Researcher: The target is the DUF1036 domain-containing protein from Celeribacter neptunius.

Target sequence: MRPVVIGLSAAFCASASASATASVKVRLESTCDAEMYVYLRYRNKKDEWRNAGWYTMEPYESFYINSDGPVLSNNLIFYVYADTKDGRGFFSRTRENDDHILKMRNSKAYLPALRLVGQPYDDYINVSVGCE

Starting minibinder: QEFSEEFLEFVSEVMVQFLKYKKERGDNSNLIDKEEFKKFLIEQGIATEENFEDLYEKFQQARAQIREQLAQGLSDDDVEVLPAQ

Predicted structure:
């Protein structure tokens, strides 16, 4: 299976293109050898930020995410928090990522969030989370 | 089981500060190394050798409580993404 950028890359080659609001399903993938809890925010076809999660993921599991129907994202940007059930780690940032937090309106508590760029394929975006 | 809002905020801050500590040392891994976390907490004056194991357990429980609060039906409008500092 080869990653193909035809849908999104082709649409972005001409920013005036009518395909600017296309939305595609999201595949969540774990590369962790432990059970993970995953929560993410995505932008839907109406250009609204939505919550998805919590997902309990078995080691190395992948699936198309669902949150009151299929999760369809209009872009490649996601904000993700994940941690392992065994307490060994949490998914955070890469070297040059923007540090963010997930803040609840009615609480002082928050969780660190990683801004991720998903990998586009023909008819889905892959969002990969791991514990390494 | 029920930690105060102030303690949950503190745990949140500790998580972010530990990530900054790792980044400053060139460690971009997602893994909490318990020994490194212990050194960090002692260095910050948050823990001692004697109380670290108890405090570590409380941090794990607090993270679970934060996860539960986020899960308890917060609408999309009740969660926002903000820059860290």
């Amino acid at each position: 299976m080869r990653p193909v950028v035809i849908g999104l890359s082709a649409a972005f080659c001409a920013s005036a293109s009518a395909s600017a609001t296309a939305s595609v399903k999201v595949r969540l993938e774990s590369t962790c050898d432990a059970e993970m809890y995953v929560y993410l925010r995505y932008r839907n076809k109406k250009d609204e930020w939505r919550n998805a999660g919590w997902y309990t993921m078995e080691p190395y599991e992948s699936f198309y995410i669902n949150s009151d129907g299929p999760v369809l994202s209009n872009n490649l940007i996601f904000y993700v928090y994940a941690d392992t059930k065994d307490g060994r780690g949490f998914f955070s940032r890469t070297r040059e990522n923007d540090d963010h937090i997930l803040k609840m309106r009615n609480s002082k508590a928050y969780l660190p969030a990683l801004r991720l760029v998903g990998q586009p394929y023909d008819d889905y975006i892959n969002v990969s989370v791991g514990c390494e | 089981q029920e930690f105060s809002e102030e303690f949950l905020e503190f745990v949140s801050e500790v998580m972010v500060q530990f990530l900054k500590y790792k980044k400053e040392r060139g460690d971009n891994s997602n893994l909490i190394d318990k020994e490194e976390f212990k050194k960090f907490l002692i260095e910050q004056g948050i823990a001692t050798e004697e109380n670290f194991e108890d405090l570590y357990e409380k941090f794990q429980q607090a993270r679970a409580q934060i996860r539960e609060q986020l899960a308890q039906g917060l609408s999309d409008d009740d969660v926002e993404v903000l820059p860290a500092q």

Modeller: All structures and effects on binding discussed here come from computation rather than experiment.

Researcher: What do the binder mutations S12T, K23I and Q69E do in the first trial?

Modeller: The modelled interface deteriorates. T12, in helix 1, keeps its hydrogen bond to target Y110 and adds P112, but I23 and E69 largely let go of target R93 and M104, respectively. Binder E5 also loses its hydrogen bonds. No single mutation can be blamed.

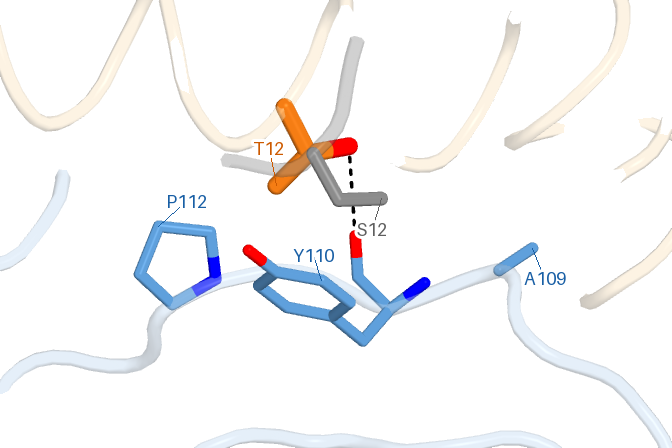
S12T beside target A109, Y110 and P112, with the old side chain gray, the new one orange and target residues blue. Throughout, dashed lines are the polar contacts of just the one model drawn; the text counts only contacts that most of the models share.

Researcher: How about L19F with N30D?

Modeller: The pair is predicted to bind more weakly. F19 gives up target P112 and a backbone hydrogen bond to R93. In the binder's loop, D30 gains a salt bridge to target R93 but leaves F90, so lost nonpolar contact may outweigh the new charge pairing.

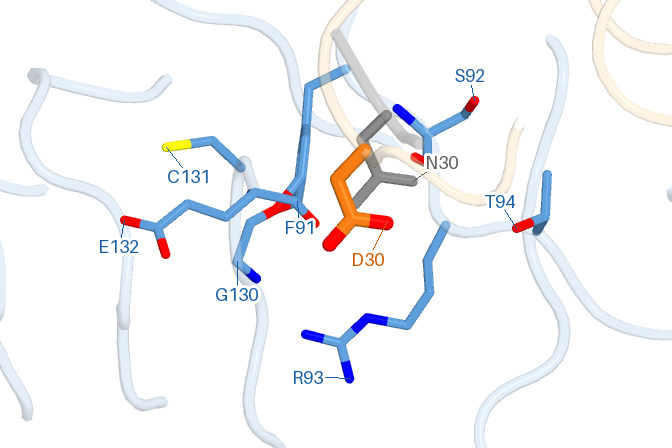
N30D with target F91, S92, R93 and E132.

Researcher: And S12D, Y56K and R67L together?

Modeller: The modelled interface deteriorates sharply, and the binder cannot be placed reliably. R67, in helix 3, originally lies against target Y37 and W54 and pairs with D83. Leucine cannot make that salt bridge, though either accompanying mutation could also be responsible.

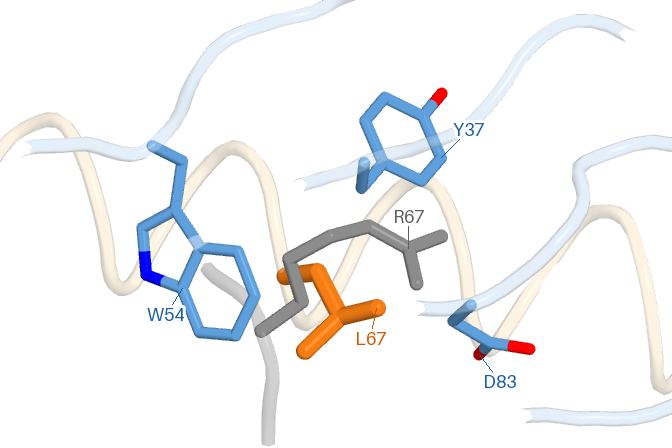
R67L with target Y37, W54 and D83.

Researcher: What follows from D76E and L82H?

Modeller: Predicted binding is weaker. The longer E76 keeps the salt bridge to target R50 but loses hydrogen bonds to R41 and N51. On the binder's strand, H82 stays paired with target I101 but drops K103. Either loss could matter.

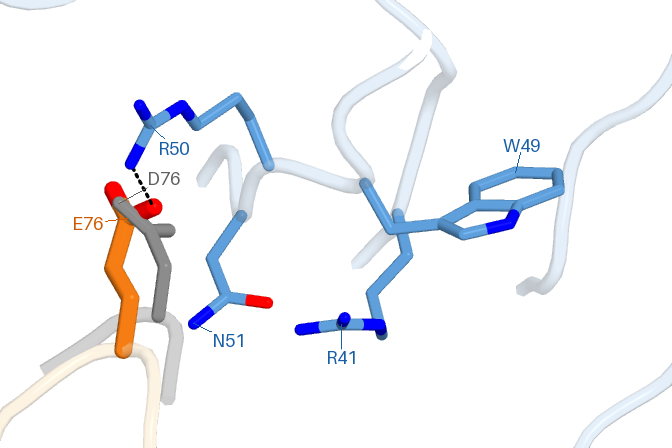
D76E with target R41, R50 and N51.

Researcher: What about E5F alone?

Modeller: It is predicted to bind far more weakly, with no dependable docking. Glutamate here hydrogen-bonds to target S107 and the K108 backbone. A phenyl ring cannot, which suggests that helix 1 needs this polar anchor.

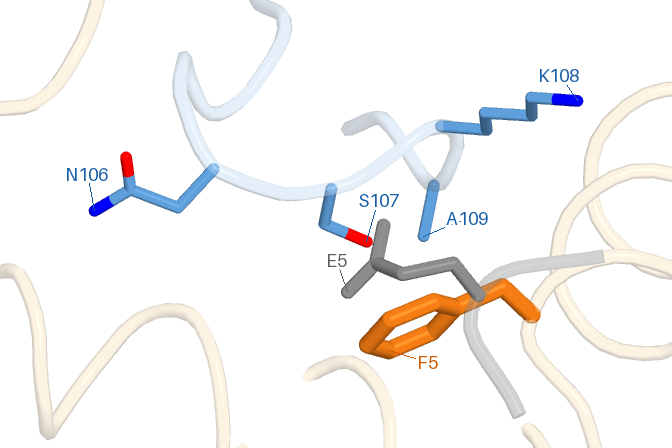
E5F with target S107, K108 and A109.

Researcher: Next come S12R, I32L and A71P.

Modeller: The modelled interface deteriorates badly, leaving the binder's position uncertain. Originally S12 hydrogen-bonds to target Y110, and I32 rests against R88 and G89. Arginine may crowd the first site, and proline may disrupt helix 3, but these effects cannot be separated.

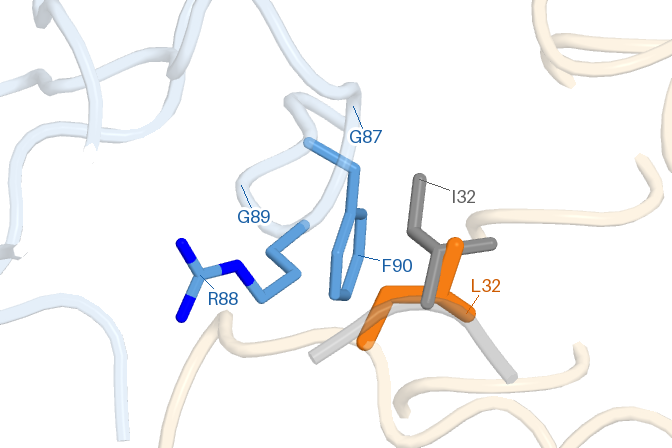
I32L with target R88, G89 and F90.

Researcher: What does A84E do near the binder's C-terminus?

Modeller: This design is predicted to bind more weakly. Alanine makes a backbone hydrogen bond with target D99 and nestles against H100, whereas glutamate only grazes H100. The target's acidic D98 and D99 may repel it.

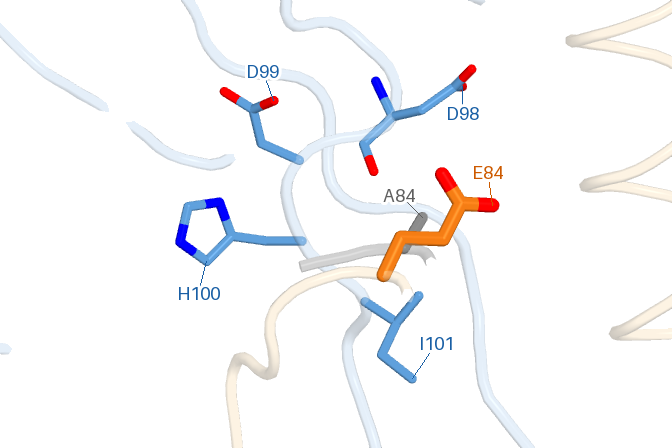
A84E with target D98, D99 and H100.

Researcher: And I66Y, in helix 3?

Modeller: The modelled interface deteriorates. Isoleucine sits against target A109 and L111. Tyrosine keeps both and adds hydrogen bonds to the M104 and A109 backbones, but binder L8, L70 and L74 lose contacts. The ring's bulk may unsettle its neighbours.

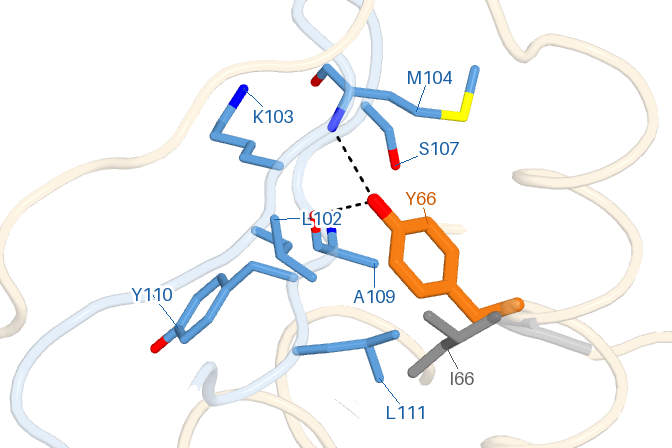
I66Y with target M104, A109, Y110 and L111.

Researcher: How does A84V fare?

Modeller: It is predicted to bind more tightly and becomes the best design so far. The pose shifts: valine trades target D99 and H100 for N97, which binder K23 now hydrogen-bonds to as well. Unlike glutamate, valine adds bulk without charge, which may suit this acidic stretch.

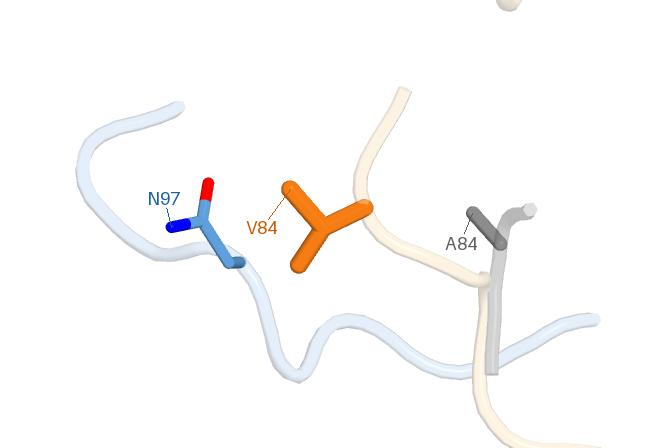
A84V near target N97, with the old binder laid onto the new pose.

Researcher: With V84 in place, what does V81A do?

Modeller: The modelled interface deteriorates greatly. This strand residue moves from target D98 to R41 and H100, while binder V16 and L74 lose target Y110 and Y39, respectively. Other contacts form, so the size of the decline is not readily explained.

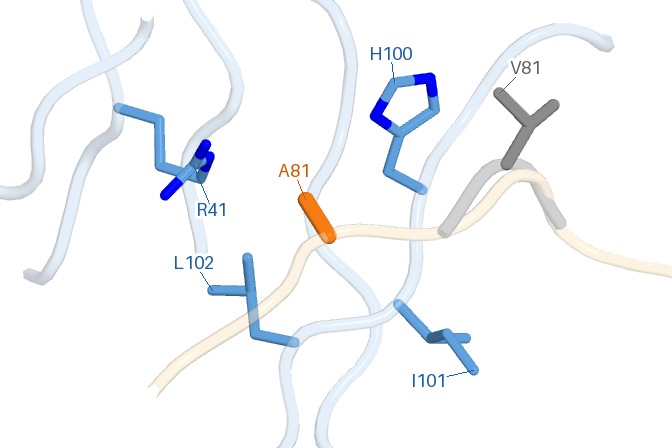
V81A near target R41 and H100, with the old binder laid onto the new pose.

Researcher: And V81A combined with S29T and N30H?

Modeller: The modelled interface improves, and all three are carried forward. H30 leaves asparagine's partners, target S92 and G130, to lie against F90, P112, A113 and L114 and hydrogen-bond to D99. T29 gains target F91, and A81 meets Y79. Since V81A alone is unfavourable, the loop mutations probably drive the gain, perhaps because histidine offers both a ring and a hydrogen-bond donor.

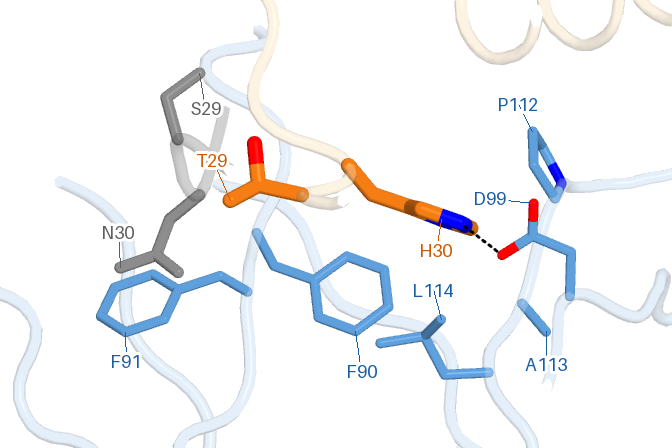
N30H and S29T near target F90, F91, D99 and P112, with the old binder laid onto the new pose.

Researcher: What does L19I do to that design?

Modeller: Predicted binding weakens. Isoleucine keeps target P112 and adds L114, but binder H30 loses F90 and T29 loses F91. Its different branching may disturb the loop that shares this patch.

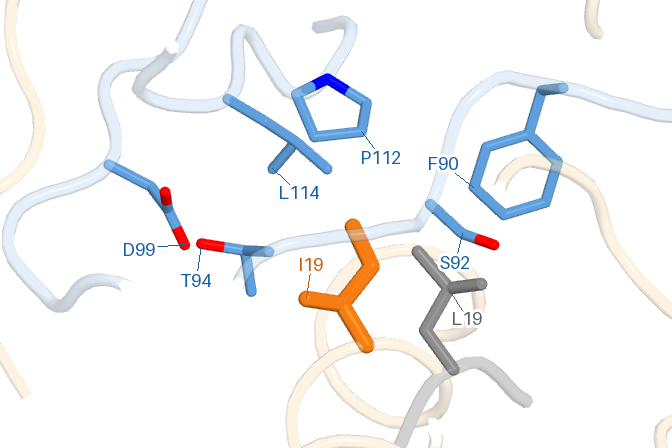
L19I with target F90, P112 and L114.

Researcher: What about L31G, Y56N and S75Q?

Modeller: Together they are predicted to bind much more weakly. G31 keeps its backbone bond to target F90 but has no side chain to cover F90, F91, C131 and E132. N56 loses a marginal contact with target D86, and Q75 a hydrogen bond to N51. The missing leucine is a plausible cause, though not an isolated one.

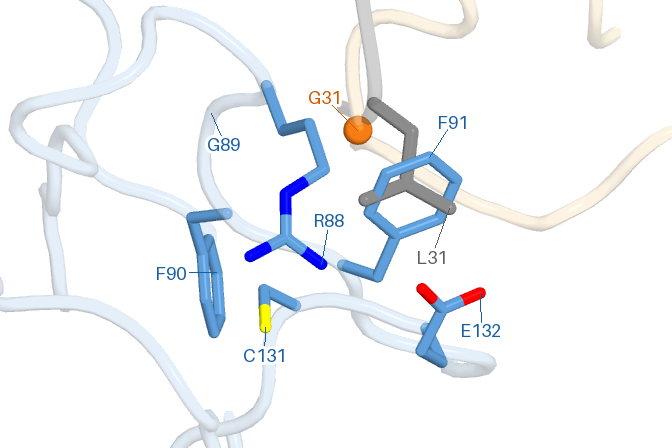
L31G with target F90, F91, C131 and E132.

Researcher: How do L70M and L82V fare together?

Modeller: The modelled interface deteriorates relative to the best design so far. M70, in helix 3, keeps target W54 and M104, loses Y39 and reaches L102, Y110 and L111. V82 stays paired with target I101 but loses K103.

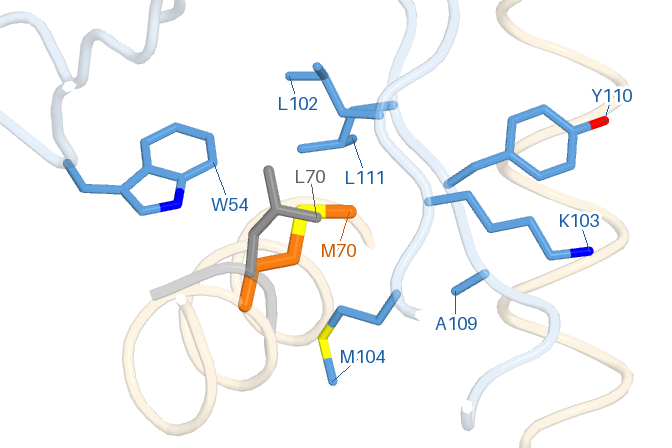
L70M with target W54, L102, M104 and L111.

Researcher: And L82V by itself?

Modeller: It is predicted to bind far more weakly. The backbone pairing with target I101 survives, but valine, like histidine earlier, misses K103, so leucine's shape and reach appear important. The milder decline in the previous trial suggests that M70 partly compensates.

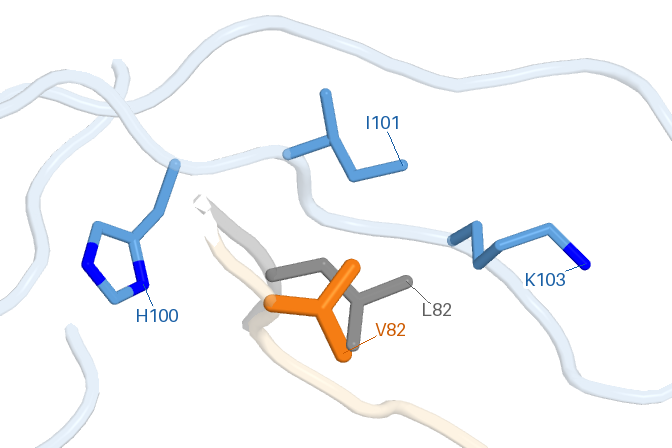
L82V with target H100, I101 and K103.

Researcher: What happens with M15H and L70M?

Modeller: This pair is predicted to bind more tightly and joins the best design so far. H15 settles against target P112, which methionine only brushes. M70 keeps target Y39, W54 and M104 and adds L111, plausibly because its flexible chain fits this hydrophobic surface. The L82V comparison supports a role for M70, while H15's share is unknown.

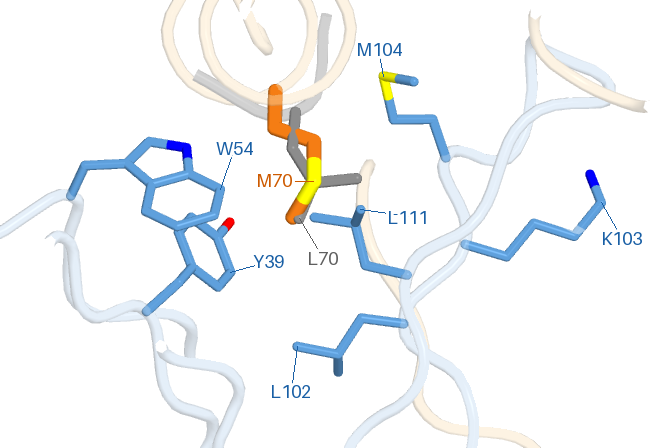
L70M with target Y39, W54, M104 and L111.

Researcher: What about N28D with D76N?

Modeller: The modelled interface scarcely changes, and neither mutation is kept. D28 forms a salt bridge to target R95, where asparagine has no lasting partner. N76 loses the salt bridge to target R50 and backbone hydrogen bonds to R41 and N51. The effects could cancel, or both be small.

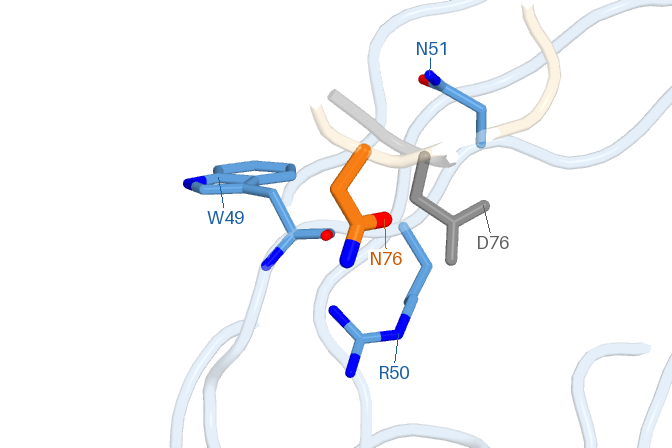
D76N with target W49, R50 and N51.

Researcher: And D76N alone?

Modeller: Predicted binding is again about the same, so D76 stays. Asparagine still touches target R50 and keeps the backbone hydrogen bond to N51. The salt bridge therefore seems dispensable here.

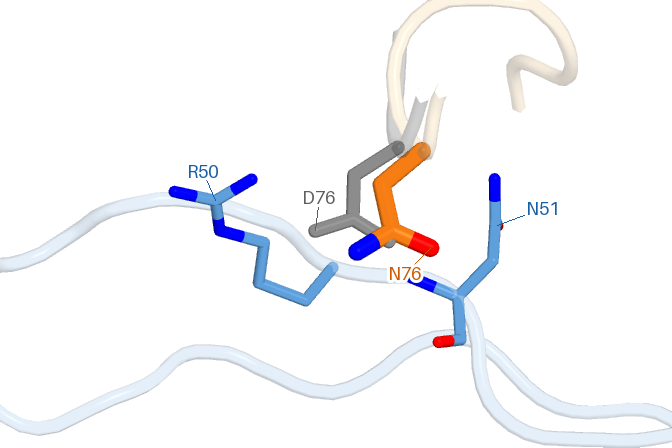
D76N with target R50 and N51.

Researcher: Which design is best overall?

Modeller: The one carrying M15H, S29T, N30H, L70M, V81A and A84V. It is predicted to bind far more tightly than the starting design, with a confidently modelled interface.

Final sequence: QEFSEEFLEFVSEVHVQFLKYKKERGDNTHLIDKEEFKKFLIEQGIATEENFEDLYEKFQQARAQIREQMAQGLSDDDVEALPVQ

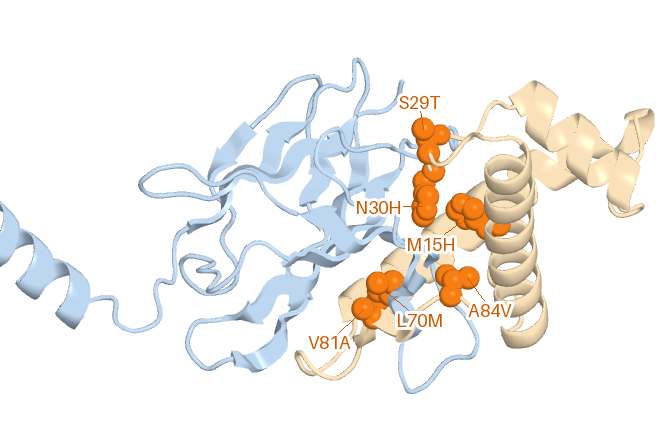
The final complex, with the target pale blue, the binder pale orange and side chains that differ from the start as orange spheres.

Researcher: What does this target want from a binder?

Modeller: The predictions favour a binder that holds it in several places. In helix 1, they favour E5 hydrogen-bonding to target S107 and K108, and leucine at 19 against P112. In the loop, the preferred combination is T29, H30 and L31, covering target F90 and F91, with histidine also reaching D99.

In helix 3, they favour a compact hydrophobe at 66, and flexible methionine at 70 against target Y39, W54, M104 and L111. The best design also retains R67 against target Y37 and W54. The binder's strand pairs with target I101 and K103, preferring leucine at 82 and uncharged valine just beyond it at 84.

The predictions argue against phenylalanine at 5, isoleucine at 19, tyrosine at 66, valine at 82 and glutamate at 84, and against alanine at 81 without the accompanying loop mutations. Position 76 tolerates losing its charge, and added hydrogen bonds or salt bridges do not by themselves ensure tighter predicted binding.